Student: How does a nanobody grip a helical surface where acidic side chains sit beside exposed hydrophobic ones? The target is 4a-hydroxytetrahydrobiopterin dehydratase from Flavobacteriales.

Target sequence: MISWKVKNDYLVKTFELSSFTECVDLLNEVTDIAEELQHHPDVSIKDYKYITFKLRTHDADAVTDQDWQLAKAIDDLQRSLS

Starting nanobody: QVQLVEYGGGSVQAGGYLRLSCVASGSIFKLHLMGWYRQAPGKERELVASIFSGGVTKYADSVKGRFTISRDNAKNTVYLQMNSLKPEDTAVYYCAAVNFVYGSREYWGQGTQVTVSS

The two are predicted to dock like this:
Amino acid sequence: MISWKVKNDYLVKTFELSSFTECVDLLNEVTDIAEELQHHPDVSIKDYKYITFKLRTHDADAVTDQDWQLAKAIDDLQRSLS
Amino acid sequence: QVQLVEYGGGSVQAGGYLRLSCVASGSIFKLHLMGWYRQAPGKERELVASIFSGGVTKYADSVKGRFTISRDNAKNTVYLQMNSLKPEDTAVYYCAAVNFVYGSREYWGQGTQVTVSS
């Protein structure tokens, strides 16, 4: 099981999914939550099946509880999508 | 407190159709996932279809191509269009919903009976 890691003042996790479509599906649902919270991740998709989220609170220039809230929501969302 | 109420259950003959709806009311945080489960007598409850607030859907294999889930986010309502109904679709259908932001709270309706006769 891969967990979120703190790297260079970002909270980072990469999900290995089954397809590019699954990466896009996860991103679409994360987008909905990010807009609700007004808190947005950096996102990349590589090698068609790896999606990486990087979270930070720009006003604080650090990882905060708001980032951990979003991280937990992403984990729960992915569990429900899979 | 969030309440889910199902509508549209009833009896139809095989090959018929029904449209279920589920209205969420109360002090509502956004419902990120809404869906339908069913339970026939003597069987375990099973997922029928689910839909995320961003539009992603999932279906049980037994209903793919026959059932369509949709939602109206403004009305906090989820729908299940059930076409080409079969006797094995007979069950109590339950609406369920989840908020992922505030503790991953699950909410359940009381269920509505769907009966499909041959």

Tutor: Carboxylates shed water reluctantly, so a binder must offer them polar partners while covering the greasy patches. All structures and binding outcomes here are predictions, not measurements. Numbering is sequential along each chain, not by an antibody scheme. Each trial changes the nanobody and is compared with the parent sequence, the best design so far.

Student: Take G54R/V56T, in CDR2. Both residues hydrogen-bond to the target's E29 through the backbone, and V56 rests against D25, E29 and L81.

Tutor: This ranks higher and becomes the parent sequence. R54 lies along the target's N28, E29 and T31 and forms a salt bridge with D32. T56 keeps valine's contacts and adds a hydrogen bond to E29. Both plausibly suit the acidic surface, though neither is isolated.

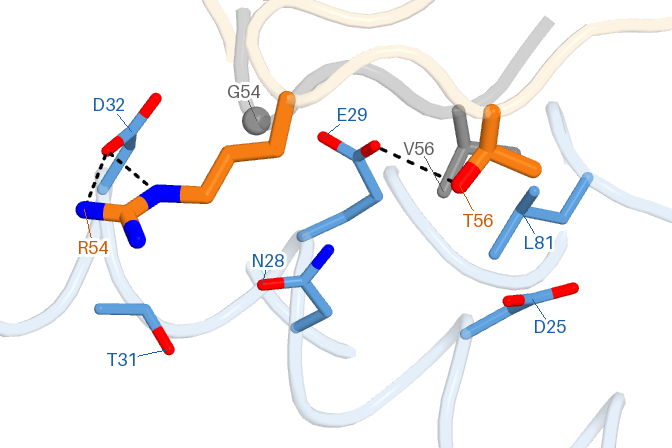
G54R/V56T beside target D25, E29 and D32, with old side chains gray, new ones orange and target residues blue. Only one of the repeated predictions is pictured each time, with dashes for its possible hydrogen bonds; the text follows the consensus of the predictions, so the two can differ.

Student: What about R54A/V101I? R54 has that salt bridge, and V101 in CDR3 touches the target's I33, E36 and L37.

Tutor: It ranks about level, so the parent sequence stays. A54 loses the bridge but keeps the backbone bond to E29, while I101 touches what valine did. The bridge seems dispensable, unless isoleucine compensates.

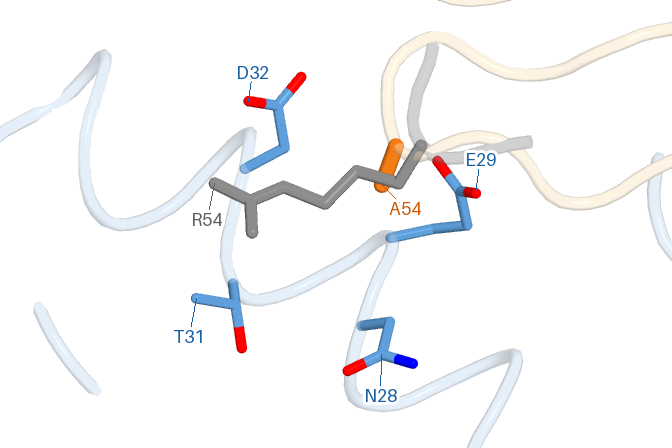
R54A with target N28, E29, T31 and D32.

Student: And F52K/F100Y? F52 covers the target's E29, L77, S80 and L81; F100 covers I33, D76, L77 and S80.

Tutor: The design ranks far lower and is dropped. K52 bonds to L77's backbone but leaves S80 and L81, and Y100 leaves I33 and S80. Adding charge and a hydroxyl around the leucines probably spoils a hydrophobic seal.

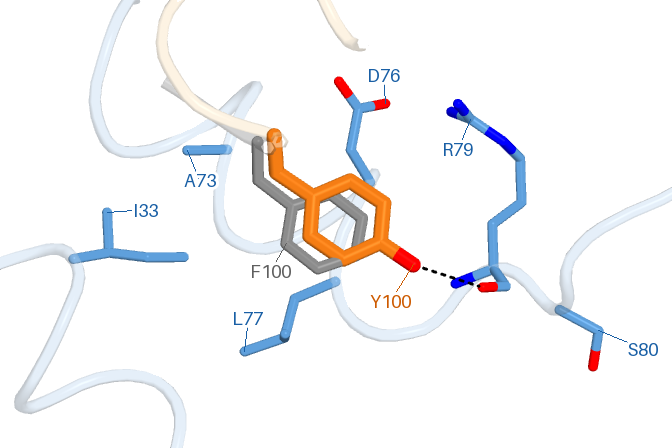
F100Y among target I33, D76, L77 and S80.

Student: How does R54Y/Y102L fare? R54 pairs with the target's D32, and Y102 only grazes E36.

Tutor: It ranks lower and is set aside. Y54 keeps backbone bonds without the salt bridge, L102 finds no lasting partner, and V101 slips off the target's I33. Since alanine was tolerated at 54, lost charge alone is an unlikely cause; tyrosine's bulk or the change at 102 may matter.

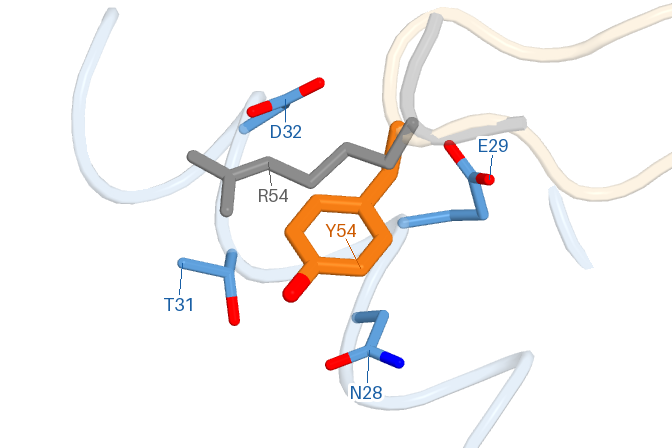
R54Y near target N28, E29 and D32.

Student: Consider L33M/F52I. The nanobody's L33, in CDR1, brushes the target's S80, while F52 spans E29, L77, S80 and L81.

Tutor: The pair ranks lower, so we keep the parent sequence. M33 remains marginal, and I52 reaches only E29 and L81. Hydrophobicity alone seems insufficient without the ring's reach.

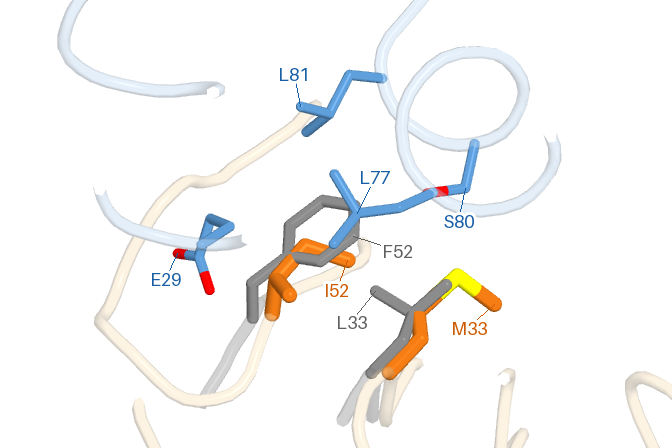
L33M/F52I facing target E29, L77, S80 and L81.

Student: Then F52V/S53V? F52 sits on that same patch, and S53 hydrogen-bonds to the target's D32.

Tutor: Far lower is where this ranks, and it is discarded. V52 misses L77 and S80, V53 has no hydroxyl for D32, and G55 loses its backbone bond to E29. The loop probably loosens on both kinds of surface.

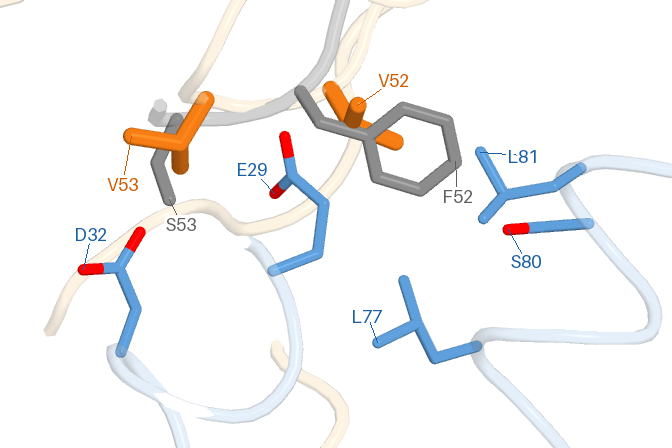
F52V/S53V with target E29, D32, L77 and L81.

Student: What happens with T57I/V98K? Neither residue has a stable contact with the target.

Tutor: The ranking is essentially unchanged, and so is the parent sequence. Neither replacement reaches the target, and a new positive charge presumably achieves little without a partner.

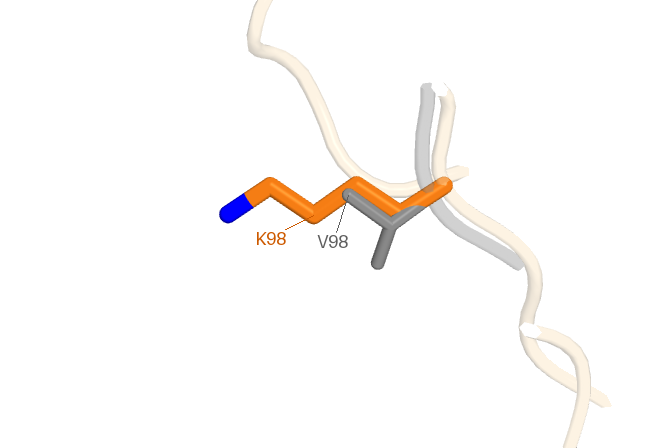
V98K, with no target residue near enough to draw.

Student: In CDR1, K30 forms a salt bridge with the target's D32, while H32 touches I33 and hydrogen-bonds to E36. What does K30Y/H32S do?

Tutor: It ranks lower and is not kept. Y30 bonds to E36 instead of D32, and S32 loses touch with the target. A neutral hydrogen bond may be a poor exchange for the charge pair, though serine could share the blame.

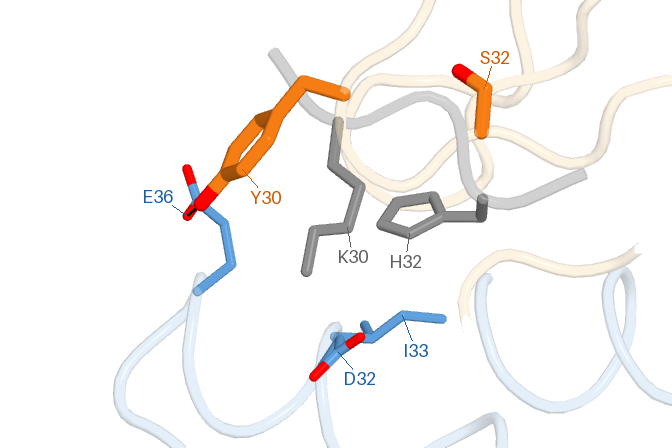
K30Y/H32S beside target D32, I33 and E36.

Student: And H32N/V101A? H32 meets the target's I33 and E36; V101 meets those and L37.

Tutor: This one ranks higher, giving a new parent sequence. N32 makes only glancing contact, but A101 keeps L37 and gains a backbone bond to Q69. K30 adds a backbone bond to E36, and Y102 settles against L37. Smaller side chains may let the loops seat more closely.

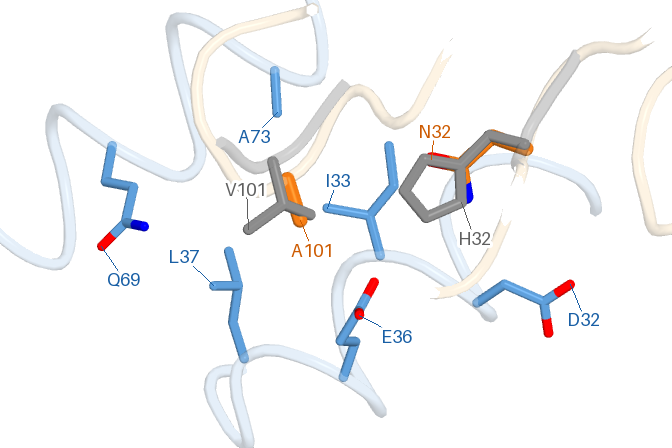
H32N/V101A with target I33, E36, L37 and Q69.

Student: What of L33V/R105K? The nanobody's L33 just skims the target's S80, and R105 holds nothing on the target.

Tutor: It ranks higher and is carried forward as the parent sequence. V33 still only skims S80, and K105 stays unengaged, so the contacts don't explain the gain.

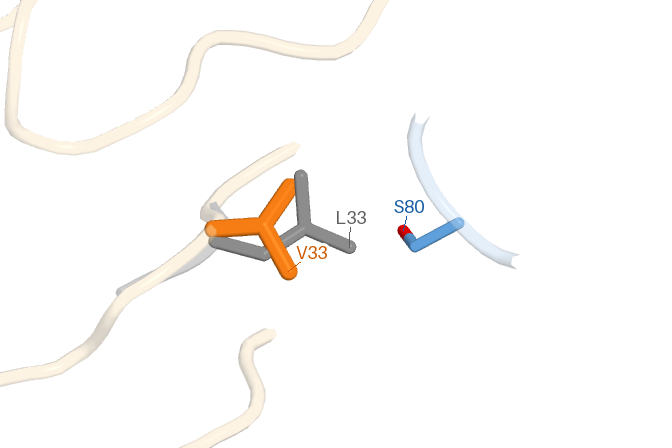
L33V near target S80.

Student: How about K30S/G103Q? K30 holds the target's D32 by charge and E36 by its backbone; G103 scarcely meets K72.

Tutor: That ranks far lower and is abandoned. S30 keeps only the backbone bond, Q103 adds nothing, and G55 and T56 lose their backbone bonds to E29. The salt bridge may steady the neighboring loop, though replacing a flexible glycine could also hurt.

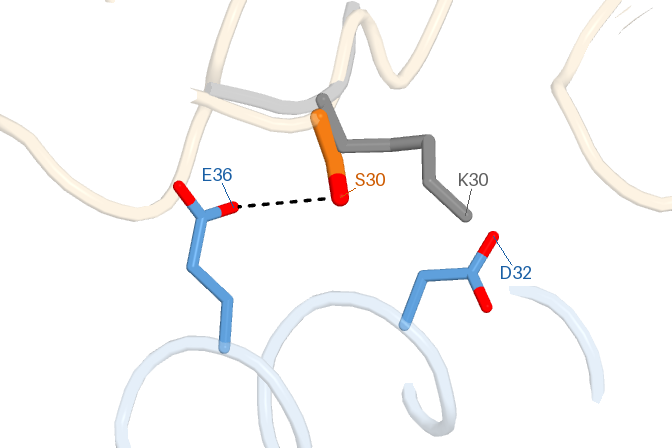
K30S beside target D32 and E36.

Student: And K30Q/T56E? K30 pairs with the target's D32, while T56 touches D25 and L81 and bonds to E29.

Tutor: It ranks far below the parent sequence, which stays. Q30 contacts E36 but not D32, and E56 trades threonine's contacts for a negative charge near D25. Lost attraction and added repulsion probably combine.

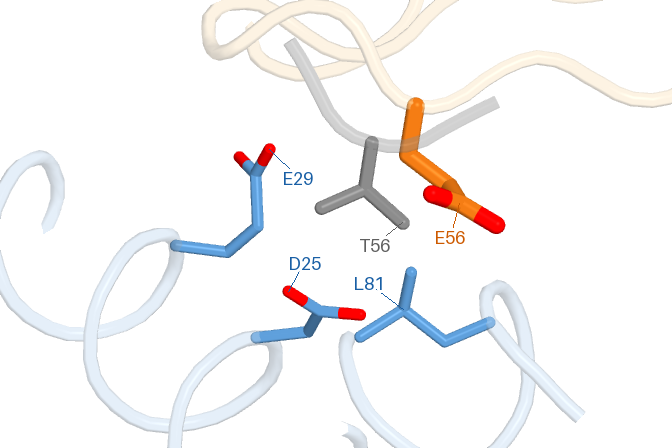
T56E near target D25, E29 and L81.

Student: Take V33Y/S53A. V33 lightly brushes the target's S80, and S53 bonds to D32 and, through the backbone, E29.

Tutor: The result ranks lower and is dropped. Y33 now rests on S80, but A53 loses the D32 bond and F100 leaves the target's A73. The extra contact apparently cannot repay those losses.

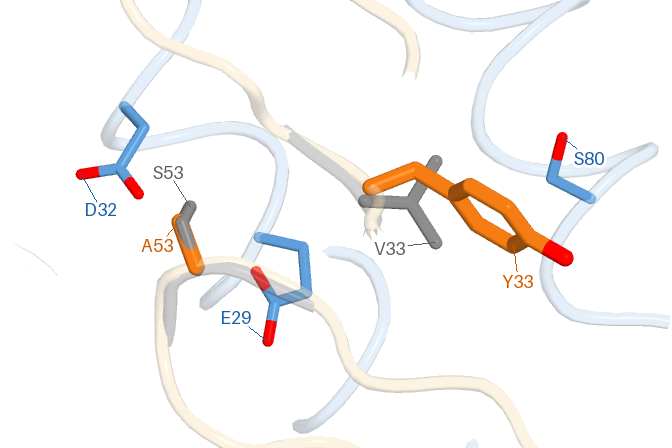
V33Y/S53A with target E29, D32 and S80.

Student: What about F29L/Y102P? The nanobody's F29 grazes the target's E36, and Y102 lies against E36 and L37.

Tutor: This ranks far lower, leaving the parent sequence in place. L29 has no lasting contact, P102 hardly reaches L37, and both K30 and N99 lose bonds to E36. Proline removes the aromatic ring and restricts the backbone, which may reshape CDR3.

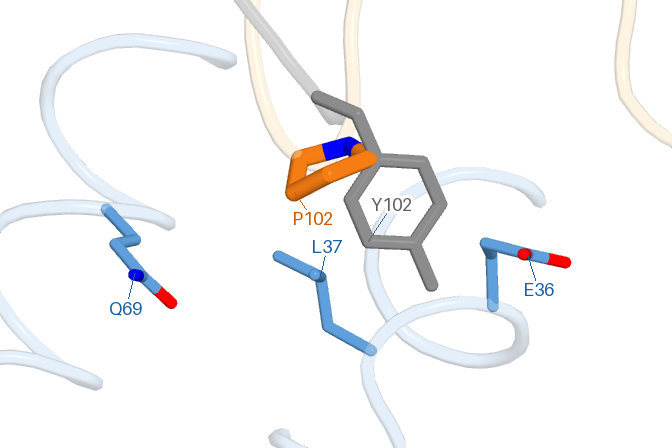
Y102P with target E36, L37 and Q69.

Student: And G55A/T56V? Both residues make backbone bonds to the target's E29; T56 adds another hydrogen bond there and touches D25 and L81.

Tutor: Together they rank lower and are not adopted. V56 keeps D25 and L81, but neither position bonds to E29. Valine made that backbone bond in the starting design, so alanine may be disturbing a turn that needs glycine.

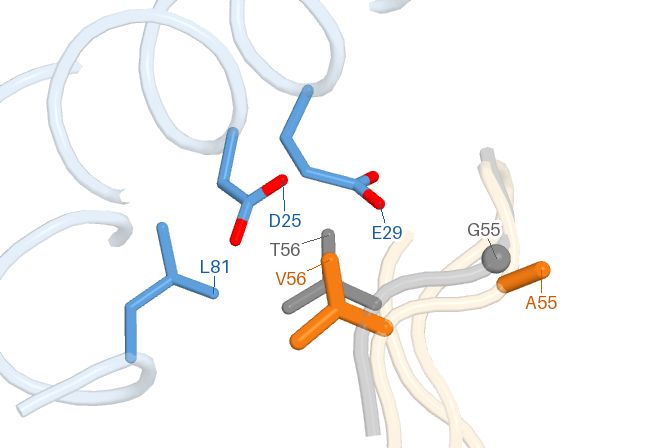
G55A/T56V beside target D25, E29 and L81.

Student: How does F52S/Y102D do? F52 covers the target's E29, L77, S80 and L81, and Y102 covers E36 and L37.

Tutor: It ranks far lower and is discarded. S52 only hydrogen-bonds to E29, and D102 has no stable partner. Both rings are gone, probably leaving the leucines poorly covered, and aspartate ill suits an acidic neighborhood.

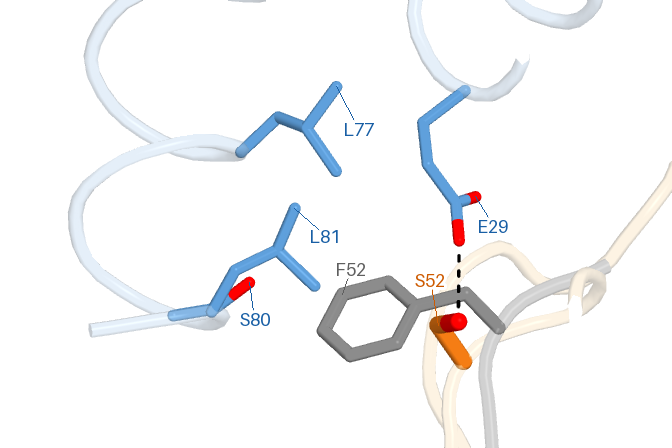
F52S facing target E29, L77, S80 and L81.

Student: Which design is best overall?

Tutor: The one carrying H32N/L33V/G54R/V56T/V101A/R105K. It ranks far higher than the start in predicted binding, with a confidently modelled interface.

Final nanobody: QVQLVEYGGGSVQAGGYLRLSCVASGSIFKLNVMGWYRQAPGKERELVASIFSRGTTKYADSVKGRFTISRDNAKNTVYLQMNSLKPEDTAVYYCAAVNFAYGSKEYWGQGTQVTVSS

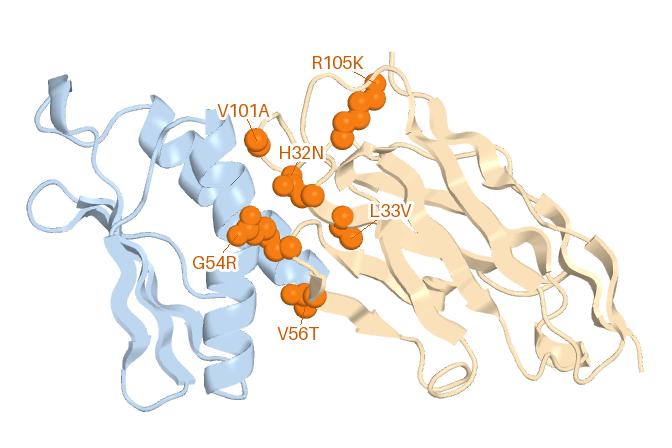
The whole final complex, with the target pale blue, the binder pale orange and side chains that differ from the start as orange spheres.

Student: So what does this target want?

Tutor: The changes came in pairs, so single positions are judged by inference. The predictions favor aromatic cover for the hydrophobic patches: the nanobody's F52 over the target's L77 and L81, F100 over I33 and L77, and Y102 against L37.

For the acids, they favor K30 and the S53 hydroxyl facing the target's D32, with G55 and T56 holding E29. Position 54 accepts arginine or alanine, and small residues at 32 and 101 work as asparagine and alanine together.

They disfavor replacing the ring at 52, removing the charge at 30, putting proline at 102, and bringing new carboxylates toward this already acidic face.